The target is a B-like cyclin from Mesangiospermae.

Target sequence: MQACDEDPALHLEFLANYIAELSLLEYSLLSYSPSLIAASAIFLARFVLQPTKYPWNSTLAHYTQYKPSELSECVKTLHRLSSVGPGSNLPSIREKYSQHKYKFVAKKQCPPQIPAEFFRDAAC

Starting minibinder sequence: SSFFVRLQKRVSKLKYRLAKKLYKDMQSEEVEGYSKEEREKAKKFLKEKIKKFKKELKEKGWDDQ

The predicted pose of the binder on its target:
Amino acid sequence: MQACDEDPALHLEFLANYIAELSLLEYSLLSYSPSLIAASAIFLARFVLQPTKYPWNSTLAHYTQYKPSELSECVKTLHRLSSVGPGSNLPSIREKYSQHKYKFVAKKQCPPQIPAEFFRDAAC
Amino acid sequence: SSFFVRLQKRVSKLKYRLAKKLYKDMQSEEVEGYSKEEREKAKKFLKEKIKKFKKELKEKGWDDQ
Repeated sequence: MQACDEDPALHLEFLANYIAELSLLEYSLLSYSPSLIAASAIFLARFVLQPTKYPWNSTLAHYTQYKPSELSECVKTLHRLSSVGPGSNLPSIREKYSQHKYKFVAKKQCPPQIPAEFFRDAAC
Repeated sequence: SSFFVRLQKRVSKLKYRLAKKLYKDMQSEEVEGYSKEEREKAKKFLKEKIKKFKKELKEKGWDDQ
């Protein structure tokens, strides 16, 4: 199966699942609701795949019931976790999502900063 | 169902499993840096989270194996 001709929605789903699994590495995330973590994982996955476009829109805000400003702290936490290099704490999760059947989503580079305007509600 | 709902389900199950693993870890001598009082407080907190997450999974019909 060739990764370069794959459905972009499939890449998004695998990347969001990878980010959600990373959330298990942060004890404080036990206090975030599953819907908040899920929405934030989708936000970050969309940002990673298209870093120059707004990751959130009115459709996602309506569907998830989260405005982009409500996601900012959880997204920033997930962003830090996804930016940790290959290493001691995440090898099994990173190895799983570095495989062809998950479209190598763990190997995608995460931009070092998220523009602050992406968390503003007016863009929705 | 939609991807967002499927991801919520996955996260809910992952949080439940994590809370149980951390609770088990607090019962063992593998936990470094915790006093007896800190371990008991952590176990109480995790026991409450395990109950909450299990109830939430049941309410949503997500408590399958």

All structures and outcomes described here are model predictions, not experimental measurements.

## Mutant 1

The starting binder, which is the first running best, receives Arg6Val, Leu7Gly, Leu22Pro and Phe53Ile. In its first helix, Arg6 forms a salt bridge with target Glu13, Leu7 rests against target Asn17, Ala38 and Ile42, and Leu22 meets target Tyr27. In its second helix, Phe53 grazes target Leu30.

The mutant ranks far worse and cannot be placed reliably on the target. Glycine removes a hydrophobic side chain and, like proline, destabilizes helices, so both packing and fold may suffer.

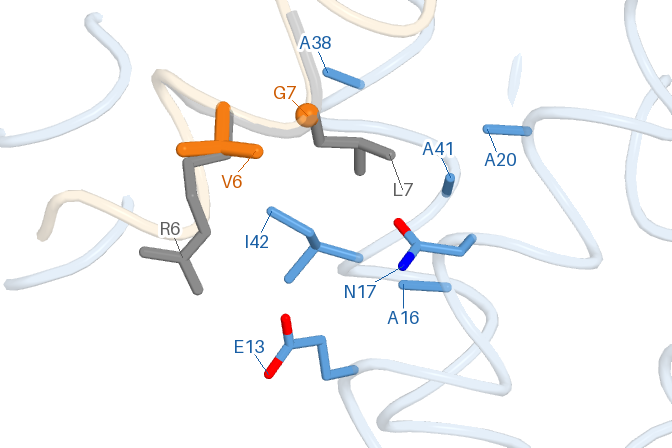
Leu7Gly and Arg6Val near target Glu13, Asn17, Ala38 and Ile42, with old side chains gray, new ones orange and target residues blue. Each close-up shows one of several predicted models, with close polar atoms joined by dashes; a bond that most other predictions lack is treated as absent in the text.

## Mutant 2

Leu7Ile, Arg10His, Ser12Phe and Leu18Trp all alter the first helix. Binder Leu7 contacts target Asn17, Ala38 and Ile42, while Arg10 pairs with target Glu21 and hydrogen-bonds to target Asn17 and Tyr97. Binder Ser12 touches target Pro34, and Leu18 covers target Leu24 and Leu30.

The combination is predicted to weaken binding greatly. His10 replaces the salt bridge with a hydrogen bond and loses arginine's other hydrogen bonds. Ile7 trades target Asn17 for Ala16, Trp18 loses target Leu30, and Phe12 stays on target Pro34. The diminished polar network is one plausible cause.

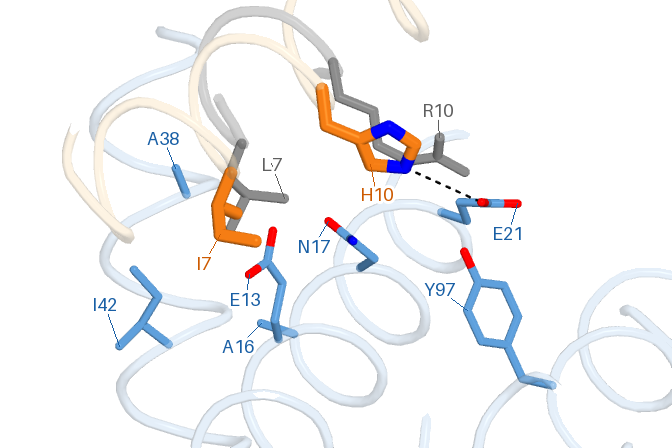
Leu7Ile and Arg10His beside target Ala16, Asn17, Glu21 and Tyr97.

## Mutant 3

The edits are Phe3Lys, Phe4Met, Arg6Lys and Phe45Leu. Binder Phe3 lies against target Glu13, Ala16 and Ile42, and Phe4 against target Ser35, Ala38, Ala39, Ile42 and Thr64. Binder Arg6 pairs with target Glu13, and Phe45 meets target Tyr27.

This mutant underperforms severely in silico, leaving its binding mode uncertain. Removing both aromatic rings around target Ile42 may deprive the helix of an anchor.

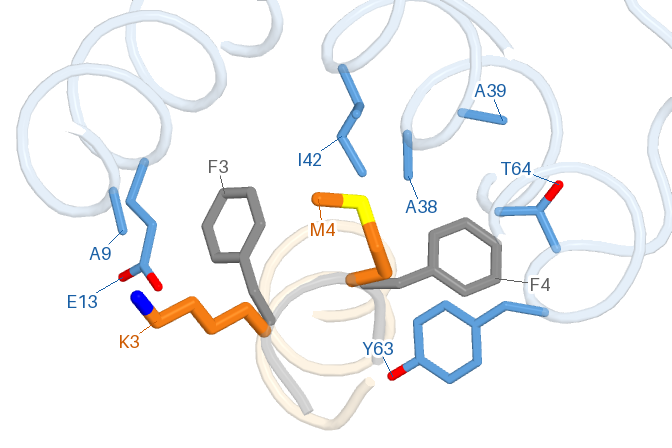
Phe4Met and Phe3Lys, superimposed on the running best's pose, near target Glu13, Ala38, Ile42 and Thr64.

## Mutant 4

Ser2Val accompanies Phe4Tyr, Leu7Tyr and Lys15Val. Binder Ser2, in a loop, brushes target Tyr63, while Phe4 and Leu7 share target Ala38 and Ile42. Binder Lys15 contacts target Leu30 and Ile37 and hydrogen-bonds to the target backbone at Leu30 and Tyr32.

By the score, the mutant is far inferior. No dependable complex emerges, perhaps because the tyrosines bring extra bulk and hydroxyl groups to a largely nonpolar patch.

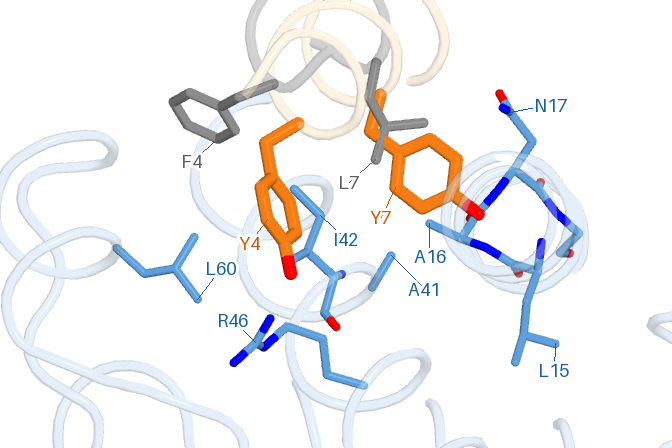
Leu7Tyr and Phe4Tyr, overlaid on the running best's pose, near target Ala16, Ala41, Ile42 and Leu60.

## Mutant 5

This mutant combines Ser2Glu, Arg6Pro, Arg10Ala and Leu22Ile. The binder's Arg6 and Arg10 form salt bridges with target Glu13 and Glu21, respectively. Its Ser2 grazes target Tyr63, and its Leu22 touches target Tyr27.

The set is predicted to be strongly deleterious, and the binder's placement is unresolved. Neither salt bridge can form, and proline probably distorts the first helix.

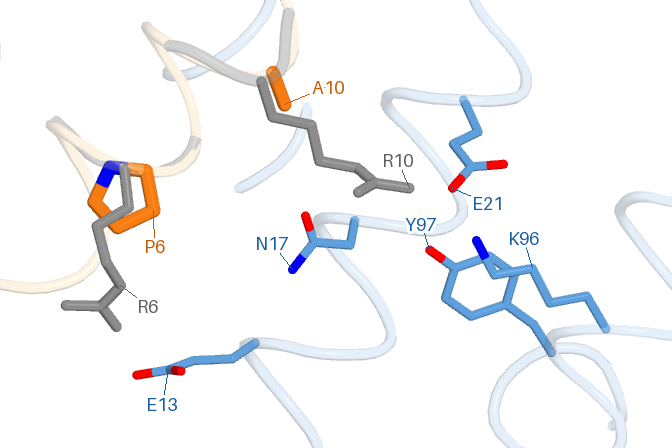
Arg10Ala and Arg6Pro, mapped onto the running best's pose, near target Glu13, Asn17, Glu21 and Tyr97.

## Mutant 6

Ser2Trp and Phe4Leu join the second-helix edits Phe45Val and Leu46Tyr. Binder Phe4 spans the target patch from Ser35 to Ile42, plus Thr64, and Phe45 meets target Tyr27. Binder Ser2 only skims target Tyr63, as Leu46 does target Tyr27 and Leu30.

The mutant ranks worse. Leu4 retains only target Thr64, Trp2 and Val45 make no lasting contact, and Tyr46 remains peripheral. Binder Lys49 gains target Leu30, which apparently does not offset the lost aromatic packing.

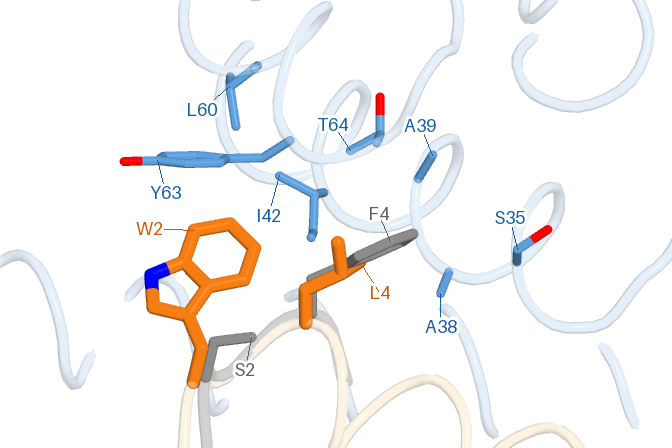
Phe4Leu and Ser2Trp with target Ala38, Ile42, Tyr63 and Thr64.

## Mutant 7

Here the edits are Phe4Glu, Leu7Phe, Leu22Phe and Leu46Lys. Binder Phe4 and Leu7 cover target Ala38 and Ile42, Leu22 contacts target Tyr27, and Leu46 lightly touches target Tyr27 and Leu30.

Predicted binding weakens sharply, with no well-defined pose. Burying a charged glutamate in place of Phe4 is likely costly, although the other edits may contribute.

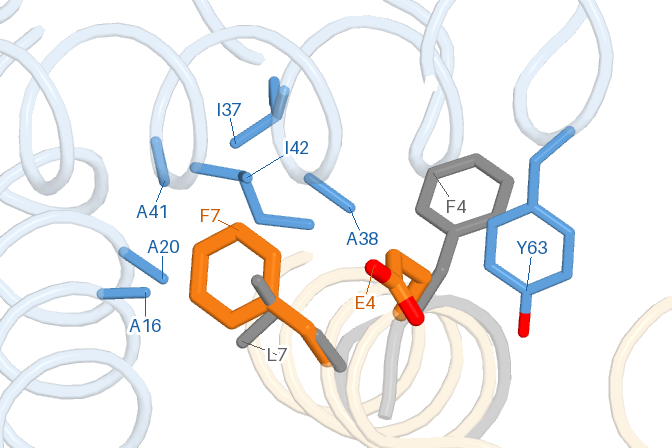
Leu7Phe and Phe4Glu, superimposed on the running best's pose, near target Ala16, Ala38, Ile42 and Tyr63.

## Mutant 8

Ser2Ala, Phe4Leu, Arg10Ser and Val11Phe are made together. Binder Val11 sits against target Pro34 and Ile37. Binder Ser2 borders target Tyr63, Phe4 covers the patch around target Ala38, and Arg10 engages target Asn17, Glu21 and Tyr97.

The mutant underperforms by a wide margin in silico and yields no trustworthy pose. Serine cannot replace the salt bridge, leucine offers less surface, and Phe11 may crowd the target.

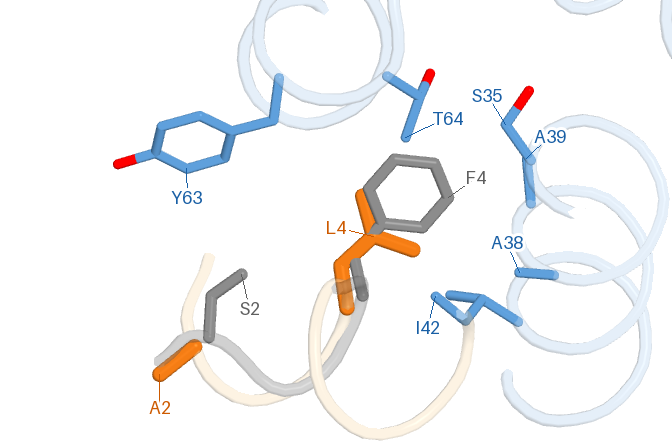
Phe4Leu and Ser2Ala near target Ala38, Ile42, Tyr63 and Thr64.

## Mutant 9

Phe3Leu alone replaces the binder ring that contacts target Glu13, Ala16 and Ile42.

The edit is predicted to be neutral and is not kept. Leu3 holds target Glu13 and Ile42 and exchanges Ala16 for Leu12, suggesting that an aliphatic side chain can serve here.

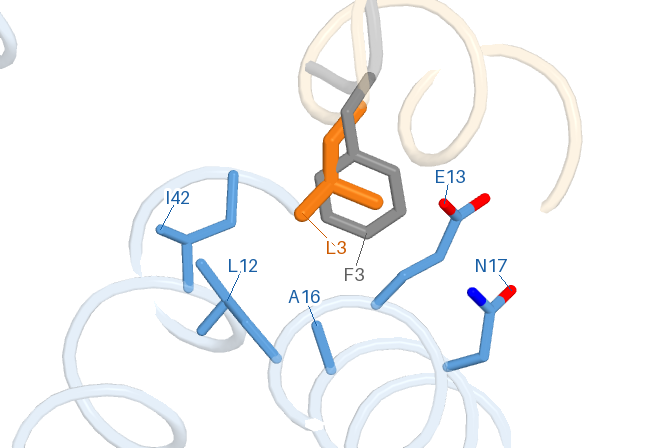
Phe3Leu among target Leu12, Glu13, Ala16 and Ile42.

## Mutant 10

Phe3Leu now comes with Arg6His, Phe45Trp and Phe53Val. Binder Phe3 and Arg6 both contact target Glu13, the latter through a salt bridge. Binder Phe45 meets target Tyr27, and Phe53 grazes target Leu30.

This mutant is inferior by the score. Leu3 sits as in mutant 9, and His6 gives up the salt bridge for a hydrogen bond to target Asn17. Trp45 shifts to target Leu30, while Val53 has no stable contact. Since Phe3Leu alone is neutral, the other edits probably account for the decline.

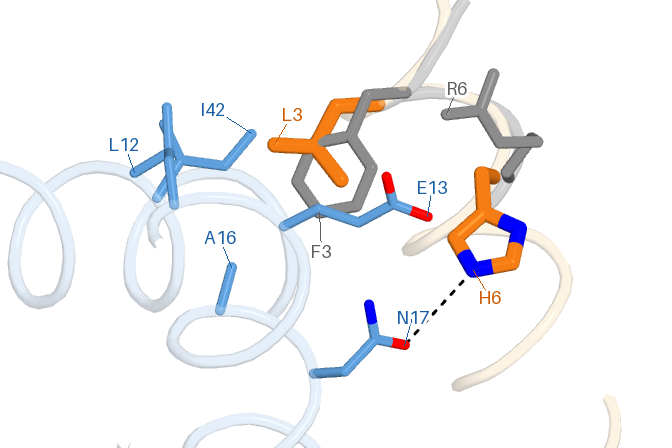
Phe3Leu and Arg6His beside target Leu12, Glu13, Asn17 and Ile42.

## Mutant 11

Ser12Thr adds a methyl group to a first-helix binder residue that touches target Pro34.

The mutant outperforms the starting design in silico and becomes the running best. Thr12 still touches target Pro34, and binder Phe45 gains target Leu30. Binder Lys15 moves its hydrogen bonds from the backbone of target Leu30 and Tyr32 to target Ser23, while Arg10 loses its bond to target Tyr97. The methyl may fit the proline more snugly and subtly reseat the helix.

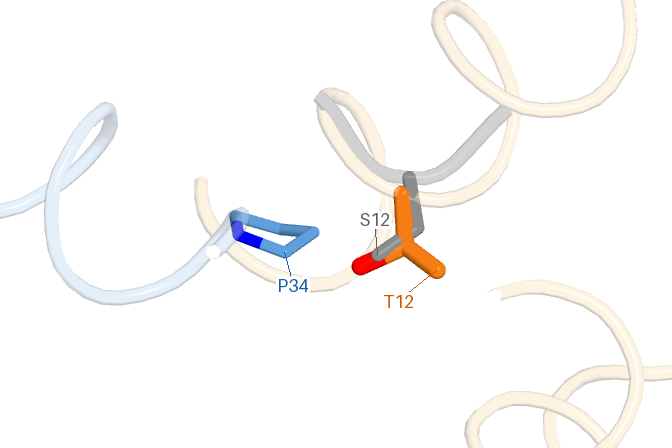
Ser12Thr next to target Pro34.

## Mutant 12

Lys52Arg changes a second-helix binder residue that has no persistent target contact.

The mutant ranks about level with the running best and is not adopted. Arg52 likewise makes no lasting contact and preserves the charge, which likely explains the result.

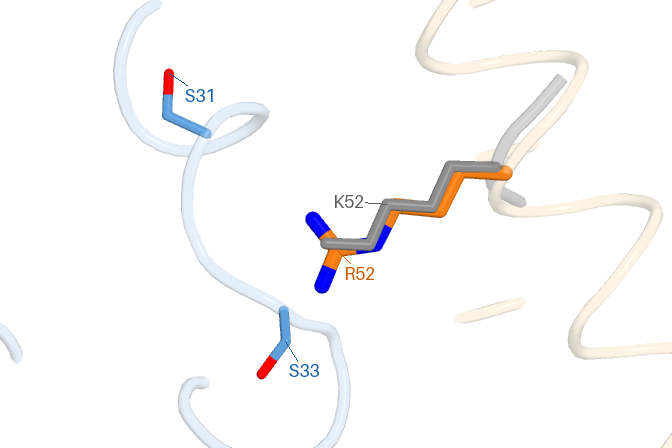
Lys52Arg with target Ser31 and Ser33.

## Mutant 13

The edits are Ser1Tyr, Leu7Phe, Leu46Trp and Lys49Thr. Binder Ser1 touches target Tyr63 and makes a backbone hydrogen bond to it, and Leu7 contacts target Asn17, Ala38 and Ile42. Binder Leu46 skims target Tyr27 and Leu30, and Lys49 skims target Leu30 and Ser31.

Together they are predicted to be highly deleterious. Phe7 additionally reaches target Ala16, Ala20 and Ala41, and Trp46 settles on target Tyr27 and Leu30. However, Tyr1 lacks the hydrogen bond, Thr49 has no stable contact, binder Phe3 loses target Ala16, and Phe4 loses target Ser35 and Ala39. The larger Phe7 may displace its neighbors, so added contacts need not mean a better fit.

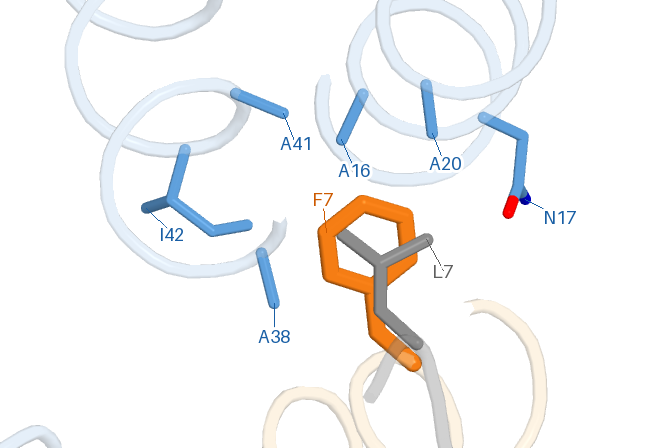
Leu7Phe among target Ala16, Asn17, Ala20, Ala38, Ala41 and Ile42.

## Mutant 14

Leu14Gln and Lys15Asn in the first helix accompany Lys52Arg and Glu56Ile in the second. Binder Leu14 touches target Leu24, and Lys15 hydrogen-bonds to target Ser23 while lying along target Leu24 and Leu30. Binder Lys52 has no regular partner, and Glu56 grazes target Pro34.

The combination is predicted to strengthen binding and becomes the running best. Gln14 keeps target Leu24 and adds hydrogen bonds to target Ser23 and the Ala20 backbone. Asn15 retains target Leu30, Ile56 rests on target Pro34, and Arg52 stays unengaged. Binder Arg10 regains target Tyr97, and Leu18 picks up target Leu30. New polar bonds and nonpolar packing may both help, but only Lys52Arg, neutral alone, has been tested separately.

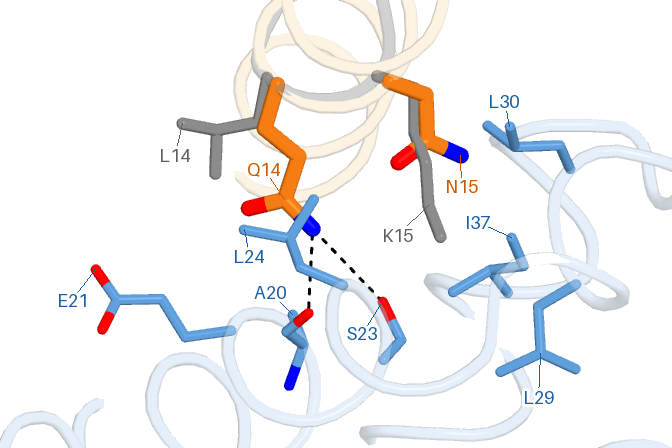
Lys15Asn and Leu14Gln near target Ala20, Ser23, Leu24 and Leu30.

## Mutant 15

Phe3Ile, Phe4Leu and Leu7Ile alter the binder cluster around target Ile42, while Gln14Arg replaces the hydrogen-bond partner of target Ala20 and Ser23.

The mutant ranks far below the running best. Ile3 keeps only target Glu13, Leu4 loses target Ser35, Ala39 and Tyr63, and Ile7 trades target Asn17 for Ala16. Arg14 exchanges glutamine's hydrogen bonds for a salt bridge with target Glu21, close to the positive target Lys96. Thinner packing and charge repulsion probably outweigh the new bridge.

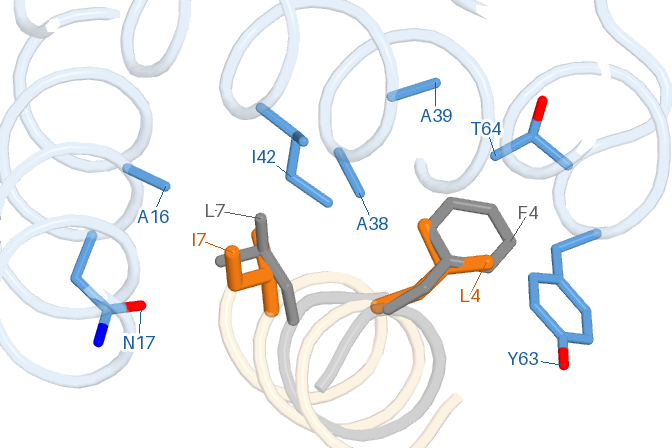
Phe4Leu and Leu7Ile with target Ala16, Ala38, Ile42 and Thr64.

## Mutant 16

Thr12Ile puts a larger, nonpolar side chain at the binder position facing target Pro34.

It underperforms in silico and is dropped. Ile12 keeps that contact and binder Leu7 gains target Ala16, but Phe53 loses target Leu30 and Ile56 loses target Pro34. The added bulk may hold the second helix away from the target.

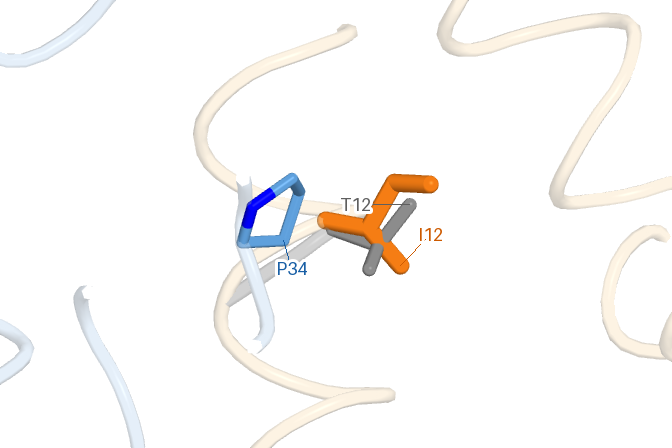
Thr12Ile next to target Pro34.

## Mutant 17

Phe3Leu is applied to the current running best, where binder Phe3 still contacts target Glu13, Ala16 and Ile42.

The predicted effect is neutral, so phenylalanine stays. Leu3 again swaps target Ala16 for Leu12, and binder Leu7 takes up target Ala16, possibly compensating.

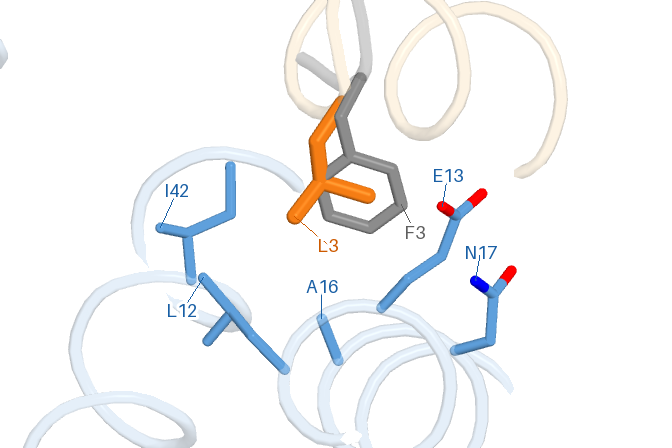
Phe3Leu beside target Leu12, Glu13, Ala16 and Ile42.

## Final design

Mutant 14 is the overall best and ranks far better than the start, with a confidently predicted interface. It carries Ser12Thr, Leu14Gln, Lys15Asn, Lys52Arg and Glu56Ile.

Final sequence: SSFFVRLQKRVTKQNYRLAKKLYKDMQSEEVEGYSKEEREKAKKFLKEKIKRFKKILKEKGWDDQ

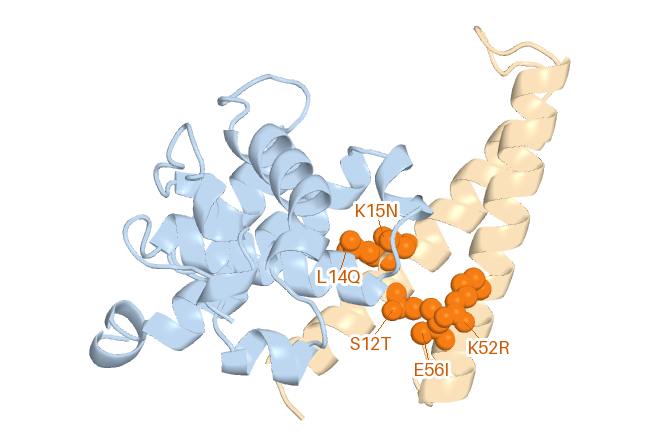
The whole final complex, with the target pale blue, the binder pale orange and side chains that differ from the start as orange spheres.

## What the target wants

The predictions favor a helix that sets hydrophobic binder positions 3, 4 and 7 around target Ala38 and Ile42. Position 3 accepts phenylalanine or leucine. Phe4 and Leu7 appear less tolerant, although they are only ever replaced alongside other edits. With the same caveat, arginines are favored at binder positions 6 and 10, opposite target Glu13 and Glu21.

Farther along the binder, threonine at position 12 ranks above serine or isoleucine against target Pro34. Binder Gln14, Asn15 and Ile56 are favored as a group, supplying hydrogen bonds to target Ala20 and Ser23 and packing against target Leu30 and Pro34. Nonpolar binder Val11, Leu18, Leu22, Phe45 and Phe53 cover the target surface formed by Leu24, Tyr27, Leu30, Pro34 and Ile37.

The predictions argue against bulk at binder position 12. Less directly, they also argue against proline or glycine in the first helix, charged residues in the hydrophobic cluster, aromatic rings at position 7, and loss of either arginine salt bridge.